# Nanobody variants against a RelE/ParE family toxin

The target was a type II toxin-antitoxin system RelE/ParE family toxin.

Target sequence: MGYTTRFTPAAQREMLKIPRPDAVRILHRLTDLQKAMDAGDTSAFDIKALQGHSSRLRLRVADYRVVYTVEDGRLIVWVLAVGNRRDIYRQIP

Starting nanobody (VHH), numbered sequentially along the chain: QLQLVESGGGLVQAGGSMRLSCAASRNINYYEMGWHRQAPGKQRELVARISGGSTDYADSVKGRFTISRDNTKNTVYLQMNSLKVEDTAVYYCAALVRRTGRWYWGQGTQVTVSS

Here is the predicted structure of the unmutated complex.
């Protein structure tokens, strides 16, 4: 058995708002991330730790940012955001 | 830096039992801990994982292998029962730092199951 991905209801709704090809690309990349985590080597992925909340990680997929945590062998996707907006994690006045 | 040191491997007859240990240099409460194995000519595969109180196992070892941990010793164990020749591999302890997404690996310990 390996790592699995779960979306929060909010993240699922965000996935439905974006173009289908982009959503498919994100889902494929998350599947690849699961396999990489099963292998214990995620070096091929653009992942950064986010400040302000412990254990939040951000995966970049093209123009999108996927915010997730790793909990009990699961990737929990909390937020999907478009990276061409201003600071989507924090607004800077 | 996290250091992981495996021990307990060796030669065992099919049907026998063996217990592997993975001693961590830091508090293991903050990691996803697991055992992987790599048989000759095969890709490394996840065998067992423990996080919090939750455990998960590869189908090929369910009912035969048990992962556990002792937080006071910062040690993770793999109890392997009813061993088969197919279980022959180098067994690696691995840790994922949940906060950073970084992986740490032990050096591995050889397990050889003879018929």
């Amino acid at each position: 058995m390996g790592y699995t991905t779960r979306f929060t209801p909010a993240a699922q709704r965000e996935m439905l708002k974006i173009p289908r090809p982009d959503a498919v690309r994100i889902l494929h990349r998350l599947t690849d991330l699961q396999k990489a985590m099963d292998a214990g080597d995620t070096s091929a992925f653009d992942i950064k730790a986010l400040q302000g909340h412990s254990s939040r990680l951000r995966l970049r997929v093209a123009d999108y940012r996927v915010v997730y945590t790793v909990e009990d062998g699961r990737l929990i996707v909390w937020v999907l955001a478009v990276g061409n907006r201003r600071d989507i994690y924090r607004q800077i006045p | 830096q996290l250091q992981l040191v495996e021990s307990g491997g060796g030669l065992v007859q099919a049907g026998g039992s063996m217990r592997l240990s993975c001693a961590a240099s830091r508090n293991i409460n903050y990691y996803e801990m697991g055992w992987h194995r790599q048989a000759p000519g095969k890709q490394r595969e996840l065998v067992a994982r423990i996080s919090g109180g939750s455990t998960d196992y590869a189908d090929s070892v369910k009912g035969r292998f048990t992962i556990s941990r002792d937080n006071t010793k910062n040690t993770v164990y793999l109890q392997m029962n009813s061993l088969k020749v197919e279980d022959t591999a180098v067994y690696y302890c691995a840790a994922l730092v949940r906060r950073t997404g970084r992986w740490y690996w032990g050096q591995g310990t050889q397990v050889t199951v003879s018929s």

All structures were computed, and the effects on binding are predictions drawn from them, with no experimental test.

## S54K/D56N

Following S54K/D56N in CDR2, predicted affinity decreased relative to the starting design, which remained the parent sequence. Lys54 lay against target Asp72, as serine had, without forming a salt bridge. Asn56 kept the contact with target Met1 and added a hydrogen bond to its backbone. These contacts did not explain the decline.

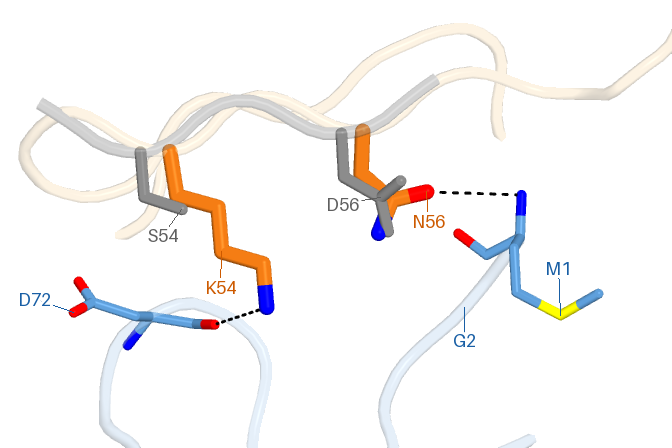
S54K/D56N beside target Met1, Gly2 and Asp72, with old side chains in gray, new ones in orange and target residues in blue. Here and below, any dashes link polar atoms that lie close in one sampled model; only those that persist from model to model count as bonds in the text.

## E32R

The binder with E32R in CDR1 was expected to bind far less avidly than the parent sequence. Glu32 had rested on target Val70 and hydrogen-bonded to the backbone of Asp72 and Gly73. Arginine might have seemed a better neighbor for the acidic Asp72, but the variant could not be placed reliably, perhaps because a longer, positive side chain could not reproduce those bonds.

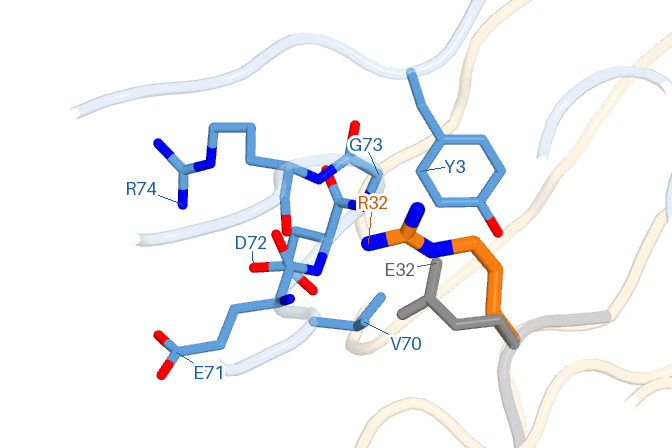
E32R laid onto the parent pose, with target Tyr3 and Val70 through Arg74.

## S51H/R99H

S51H/R99H was predicted to be strongly affinity-lowering. Ser51 in CDR2 had hydrogen-bonded to target Asp72, while Arg99 in CDR3 had only grazed target Ala49 and Ser54 through Leu57. No dependable complex emerged, and the effects of the two histidines could not be separated.

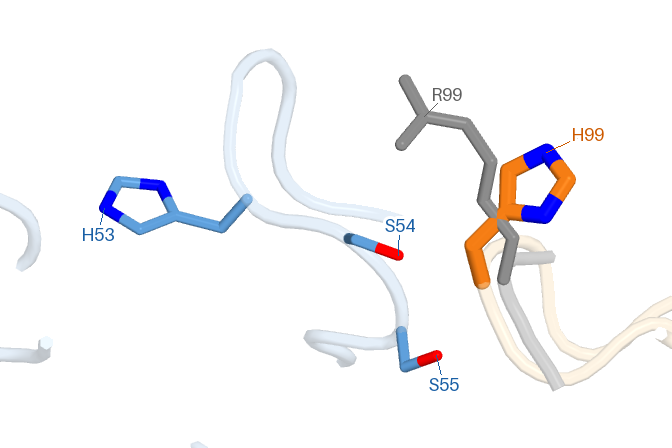
R99H with target His53, Ser54 and Ser55.

## G53H/Y57F

After G53H/Y57F in CDR2, the binder was predicted to bind more strongly, and this design became the parent sequence. His53 brushed target Asp72, where glycine had made no lasting contact, and Phe57 stayed at the edge of target Met1. Binder Glu32 and His36 lost hydrogen bonds to the target backbone, but Glu32 also no longer sat near the like charge of Asp72. Reduced repulsion may have contributed.

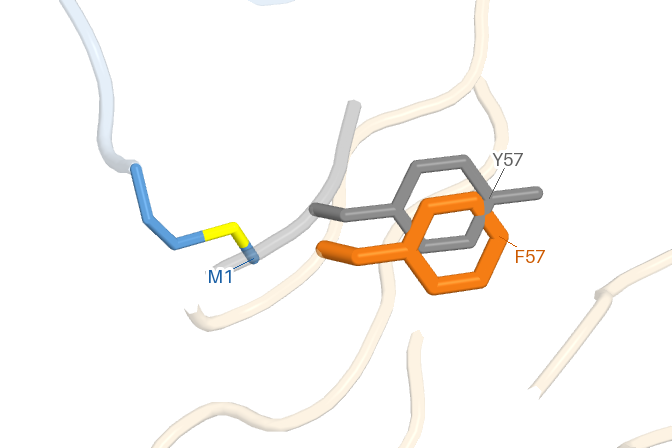
Y57F with target Met1.

## E32N/R49N

Set against the parent sequence, E32N/R49N was modeled as a much weaker binder. Glu32 had contacted target Val70 and the backbone of Gly73, and Arg49 in CDR2 had leaned on target Tyr3. The shorter asparagines may have failed to reach these partners, although no trustworthy structure was available to show it.

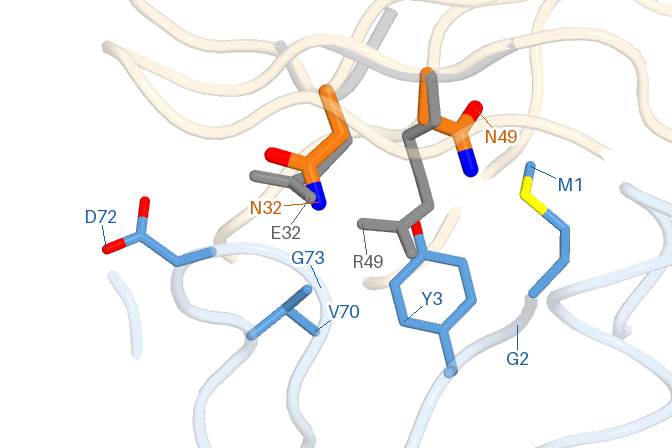
E32N/R49N laid onto the parent pose, with target Met1, Gly2, Tyr3, Val70, Asp72 and Gly73.

## F57H/W103V

The computed consequence of F57H/W103V was a large loss in complex formation, with no well-defined binding mode. Phe57 had scarcely reached target Met1, whereas Trp103 in CDR3 had covered target Met37, Gly40 and Thr42. Valine cannot span the area of an indole ring, making it the likelier cause, though it was not tested alone.

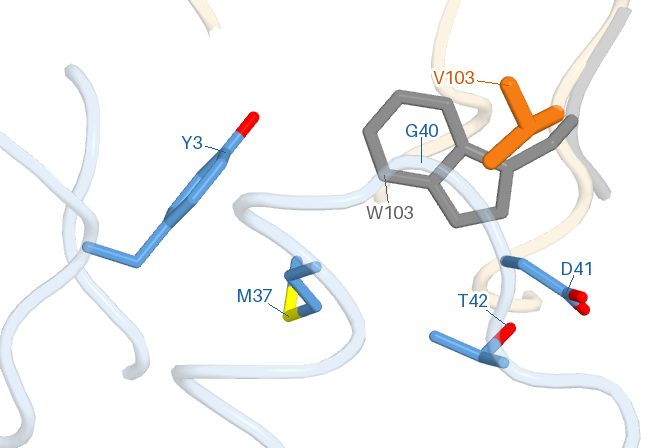
W103V laid onto the parent pose, with target Tyr3, Met37, Gly40, Asp41 and Thr42.

## W103K

With W103K, predicted affinity fell steeply from that of the parent sequence, and the binder's placement became uncertain. This single mutation isolated the importance of Trp103. Lysine is long but flexible and charged, and probably could not replace a flat ring lying across target Met37, Gly40 and Thr42.

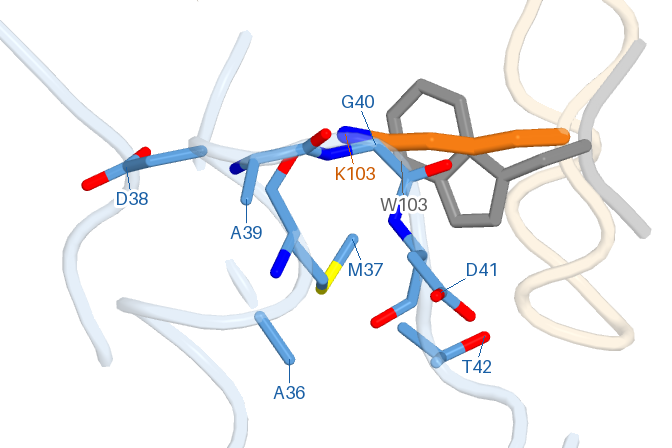
W103K laid onto the parent pose, with target Ala36 through Thr42.

## L96K/W103L

The binder carrying L96K/W103L was expected to bind much less avidly than the parent sequence. Leu96 had made a nonpolar contact with target Val70, and Trp103 had occupied the target patch around Met37. No reliable arrangement was found, plausibly because CDR3 now offered a charge to one hydrophobic site and a smaller side chain to the other.

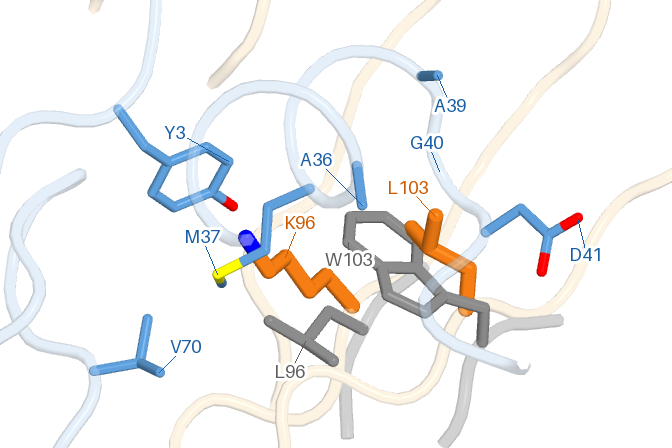
L96K/W103L laid onto the parent pose, with target residues including Tyr3, Met37, Gly40 and Val70.

## R98V/T100L

R98V/T100L in CDR3 was computed to be severely affinity-lowering. Val98 settled on target Val70, which arginine had only skimmed, while Leu100 remained marginal near target Ala49 and Leu57. Binder Glu32 and Leu96 both lost their packing against Val70. This rearrangement may have outweighed the hydrogen bonds regained by binder Glu32 and His36 and a closer contact between binder Arg99 and target Ser55.

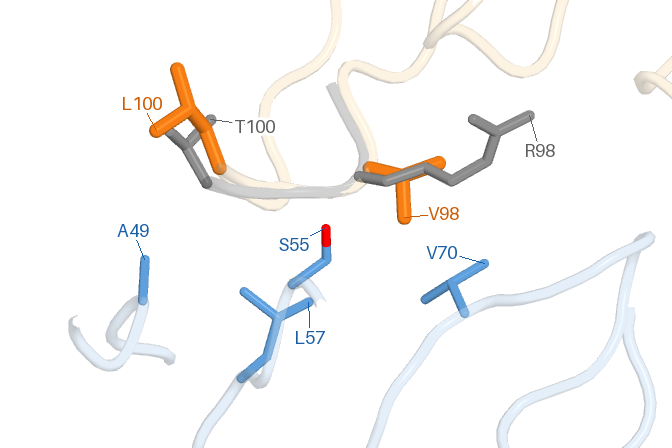
R98V/T100L with target Ala49, Ser55, Leu57 and Val70.

## F57Y/W103R

Following F57Y/W103R, the binder was predicted to bind far more weakly, and its orientation was unresolved. Phe57 had been peripheral, so the removal of Trp103 from target Met37, Gly40 and Thr42 was the more plausible cause. Arginine has a planar end group, but its charge probably suited this patch poorly.

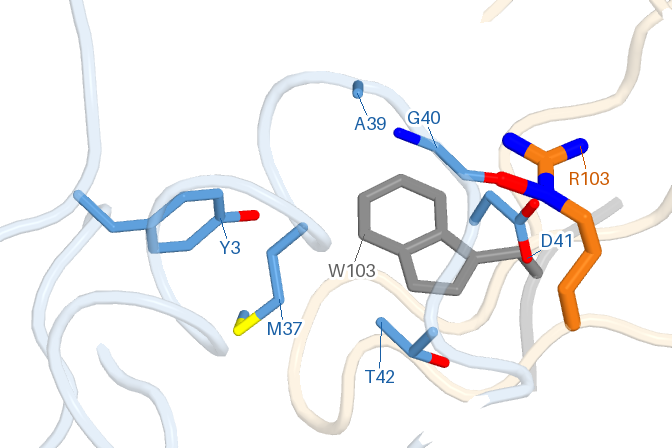
W103R with target Tyr3, Met37 and Ala39 through Thr42.

## G52S/A58R

The CDR2 variant G52S/A58R was modeled as a stronger binder than the parent sequence and replaced it. Gly52 had hardly met target Asp72, but now the backbones of binder Ser52 and His53 both hydrogen-bonded to it. Binder Glu32 regained its bond to the Asp72 backbone, again at the price of neighboring like charges. Arg58, like alanine, only brushed target Met1. Serine may have steadied the loop, although neither mutation was tested alone.

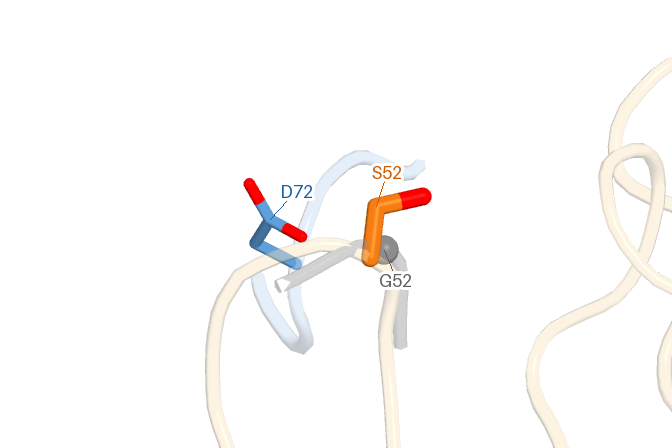
G52S with target Asp72.

## D56Y/W103F

For D56Y/W103F, the predicted effect on complex formation was a loss. Tyr56 lay against target Met1 and Gly2 but lacked the aspartate's hydrogen bond to the Gly2 backbone. Phe103 retained target Met37 and Gly40 without reaching Thr42, and binder Trp105 lost its bond to the Gly40 backbone. New hydrogen bonds elsewhere, to target Asp38 and Gly2, evidently did not compensate. The smaller ring appeared to be a partial substitute for tryptophan.

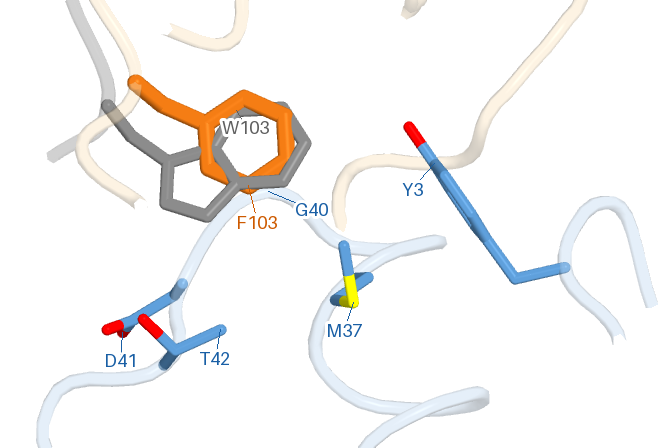
W103F with target Tyr3, Met37, Gly40, Asp41 and Thr42.

## F57Y

Predicted affinity was roughly maintained after F57Y, and the parent sequence was kept. Either ring made only glancing contact with target Met1, so the hydroxyl seemed unimportant. This suggested that His53 had supplied the earlier gain from G53H/Y57F, though the surrounding sequence had since changed.

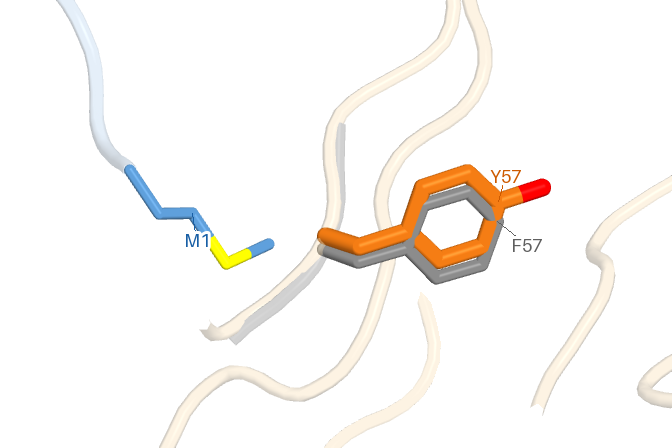
F57Y with target Met1.

## G101A/W103L

With G101A/W103L, the binder was expected to bind far less avidly than the parent sequence. Gly101 had lain at the fringe of target Thr42 and Leu57, and the variant yielded no credible complex. An added methyl group might have strained CDR3, but the result matched every other design that lacked an aromatic ring at position 103.

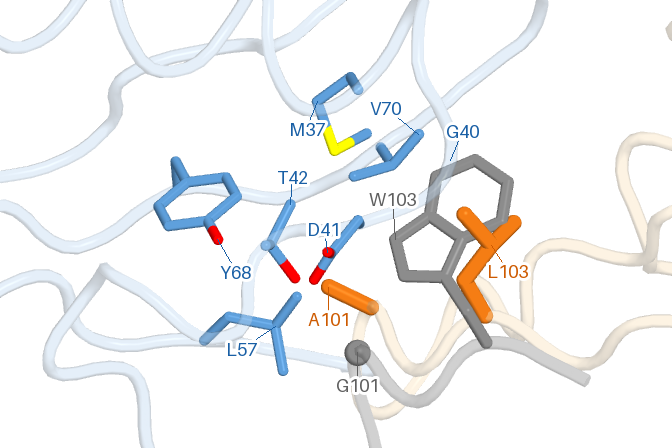
G101A/W103L laid onto the parent pose, with target residues including Met37, Gly40, Thr42 and Leu57.

## R49K/F57Y

R49K/F57Y was predicted to be broadly affinity-preserving and was not carried forward. Lys49 kept the contact with target Tyr3 and extended it to Gly2, while Tyr57 remained peripheral. Binder Trp103 also reached Tyr3, and binder Glu32 lost its bond to the backbone of target Asp72. Since F57Y alone had been neutral, lysine appeared to be an adequate replacement for arginine, both being long and positive.

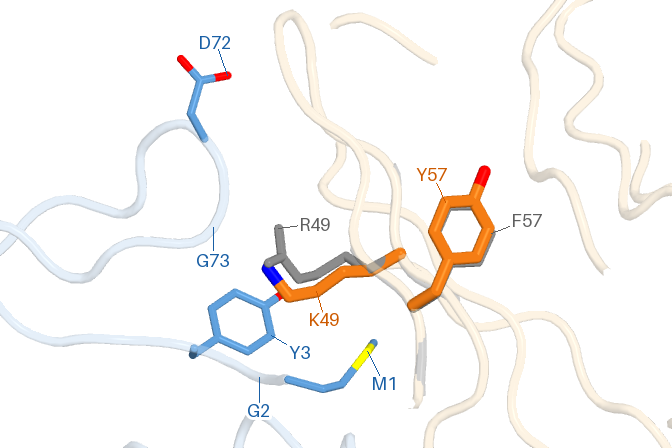
R49K/F57Y with target Met1, Gly2, Tyr3, Asp72 and Gly73.

## I28D

After I28D in CDR1, the binder was computed to bind more strongly, and this design became the parent sequence. Neither isoleucine nor aspartate made steady contact with the target. Nearby, however, binder Tyr31 gained a hydrogen bond to the backbone of target Ser55 and packed against Ser55 and Leu57. At target Asp72, binder Glu32 lost both its hydrogen bond and its like-charge encounter, and binder His53 lost its packing. The benefit was probably indirect, arising from a change in the shape of CDR1.

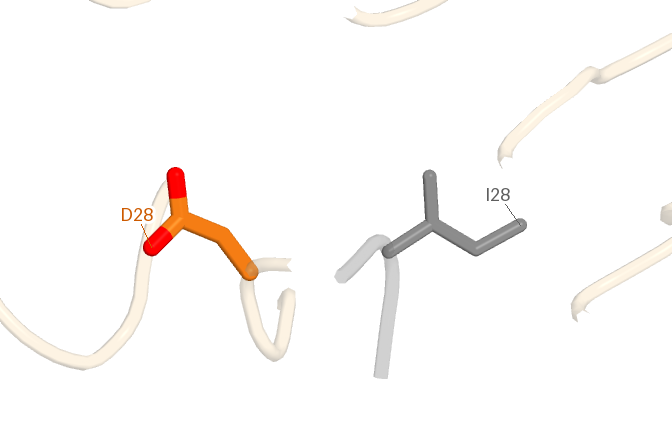
I28D with the old binder laid onto the new pose and no target residue close enough to be drawn.

## Y31V/S52G

Compared with the parent sequence, Y31V/S52G was modeled as a far weaker binder. Tyr31 had hydrogen-bonded to the backbone of target Ser54 and Ser55 and rested on Ser55, Leu57 and Val70. Valine, short and without a hydroxyl, kept only Val70. Position 52 touched target Asp72 lightly in both designs, but binder Ser51 lost its packing there and binder His53 lost a hydrogen bond. Both mutations may therefore have contributed.

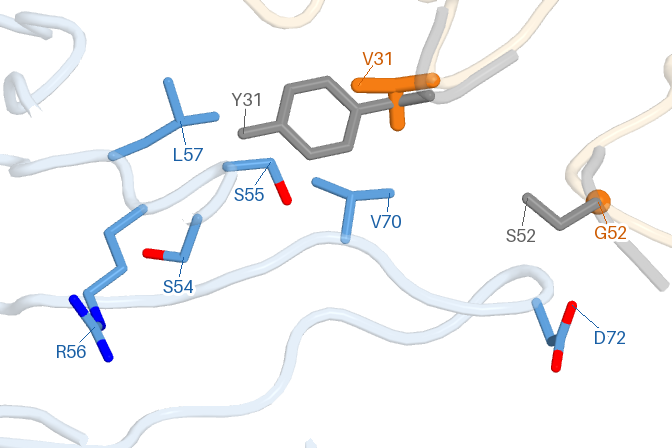
Y31V/S52G with target Ser54 through Leu57, Val70 and Asp72.

## S51L/T100H

The predicted consequence of S51L/T100H was a loss in complex formation, and the parent sequence was retained. Leu51 lay against target Asp72 as serine had, and His100 remained at the margin of target Ala49. Binder Arg49 gained a salt bridge to target Asp38, but binder Glu32 and Ser54 lost their packing against target Tyr3 and Asp72, respectively. The bulk of leucine may have displaced these neighbors.

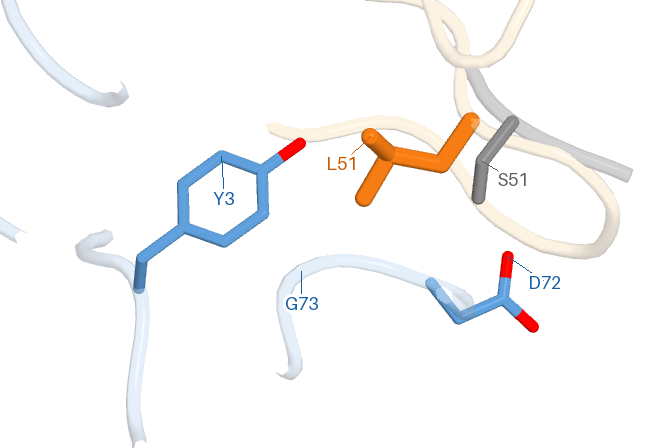
S51L with target Tyr3, Asp72 and Gly73.

## I28D/G52S/G53H/Y57F/A58R

The best design overall combined I28D/G52S/G53H/Y57F/A58R. It was predicted to bind far more strongly than the starting nanobody, and its interface was modeled with confidence.

Final sequence: QLQLVESGGGLVQAGGSMRLSCAASRNDNYYEMGWHRQAPGKQRELVARISSHSTDFRDSVKGRFTISRDNTKNTVYLQMNSLKVEDTAVYYCAALVRRTGRWYWGQGTQVTVSS

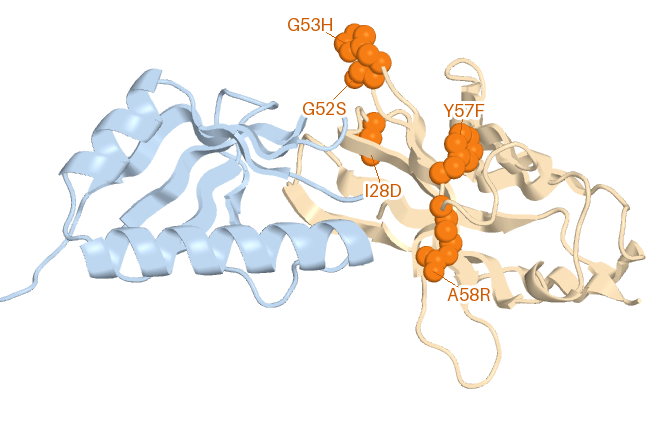
The whole final complex, with the target in pale blue, the binder in pale orange and the side chains that differ from the start as orange spheres.

## What the target wants from a binder

The predictions favored large aromatic side chains at two binder sites. Trp103 covered target Met37 and the Gly40 to Thr42 loop, supported by binder Leu96 on Met37 and binder Trp105 on Gly40. Tyr31 combined packing against target Ser55, Leu57 and Val70 with hydrogen bonds to the target backbone. Every design with an aliphatic or charged residue at position 103 fared far worse, as did the one with Val31, while the design with Phe103 lost less.

Around target Asp72, the models favored a polar CDR2 made of Ser51, Ser52, a hydrogen-bonding His53 and Ser54. Target Tyr3 was met by binder Glu32 and a long basic residue at position 49, and target Met1 by binder Leu46 and Asp56. Position 57 accepted phenylalanine or tyrosine, and aspartate was preferred to isoleucine at position 28, outside the contact surface.

The predictions argued against reversing the charge of Glu32 or replacing Trp103. Less certainly, because the mutations came in pairs, they also disfavored bulk at position 51, a charge at position 96 and aliphatic residues at positions 98 and 100.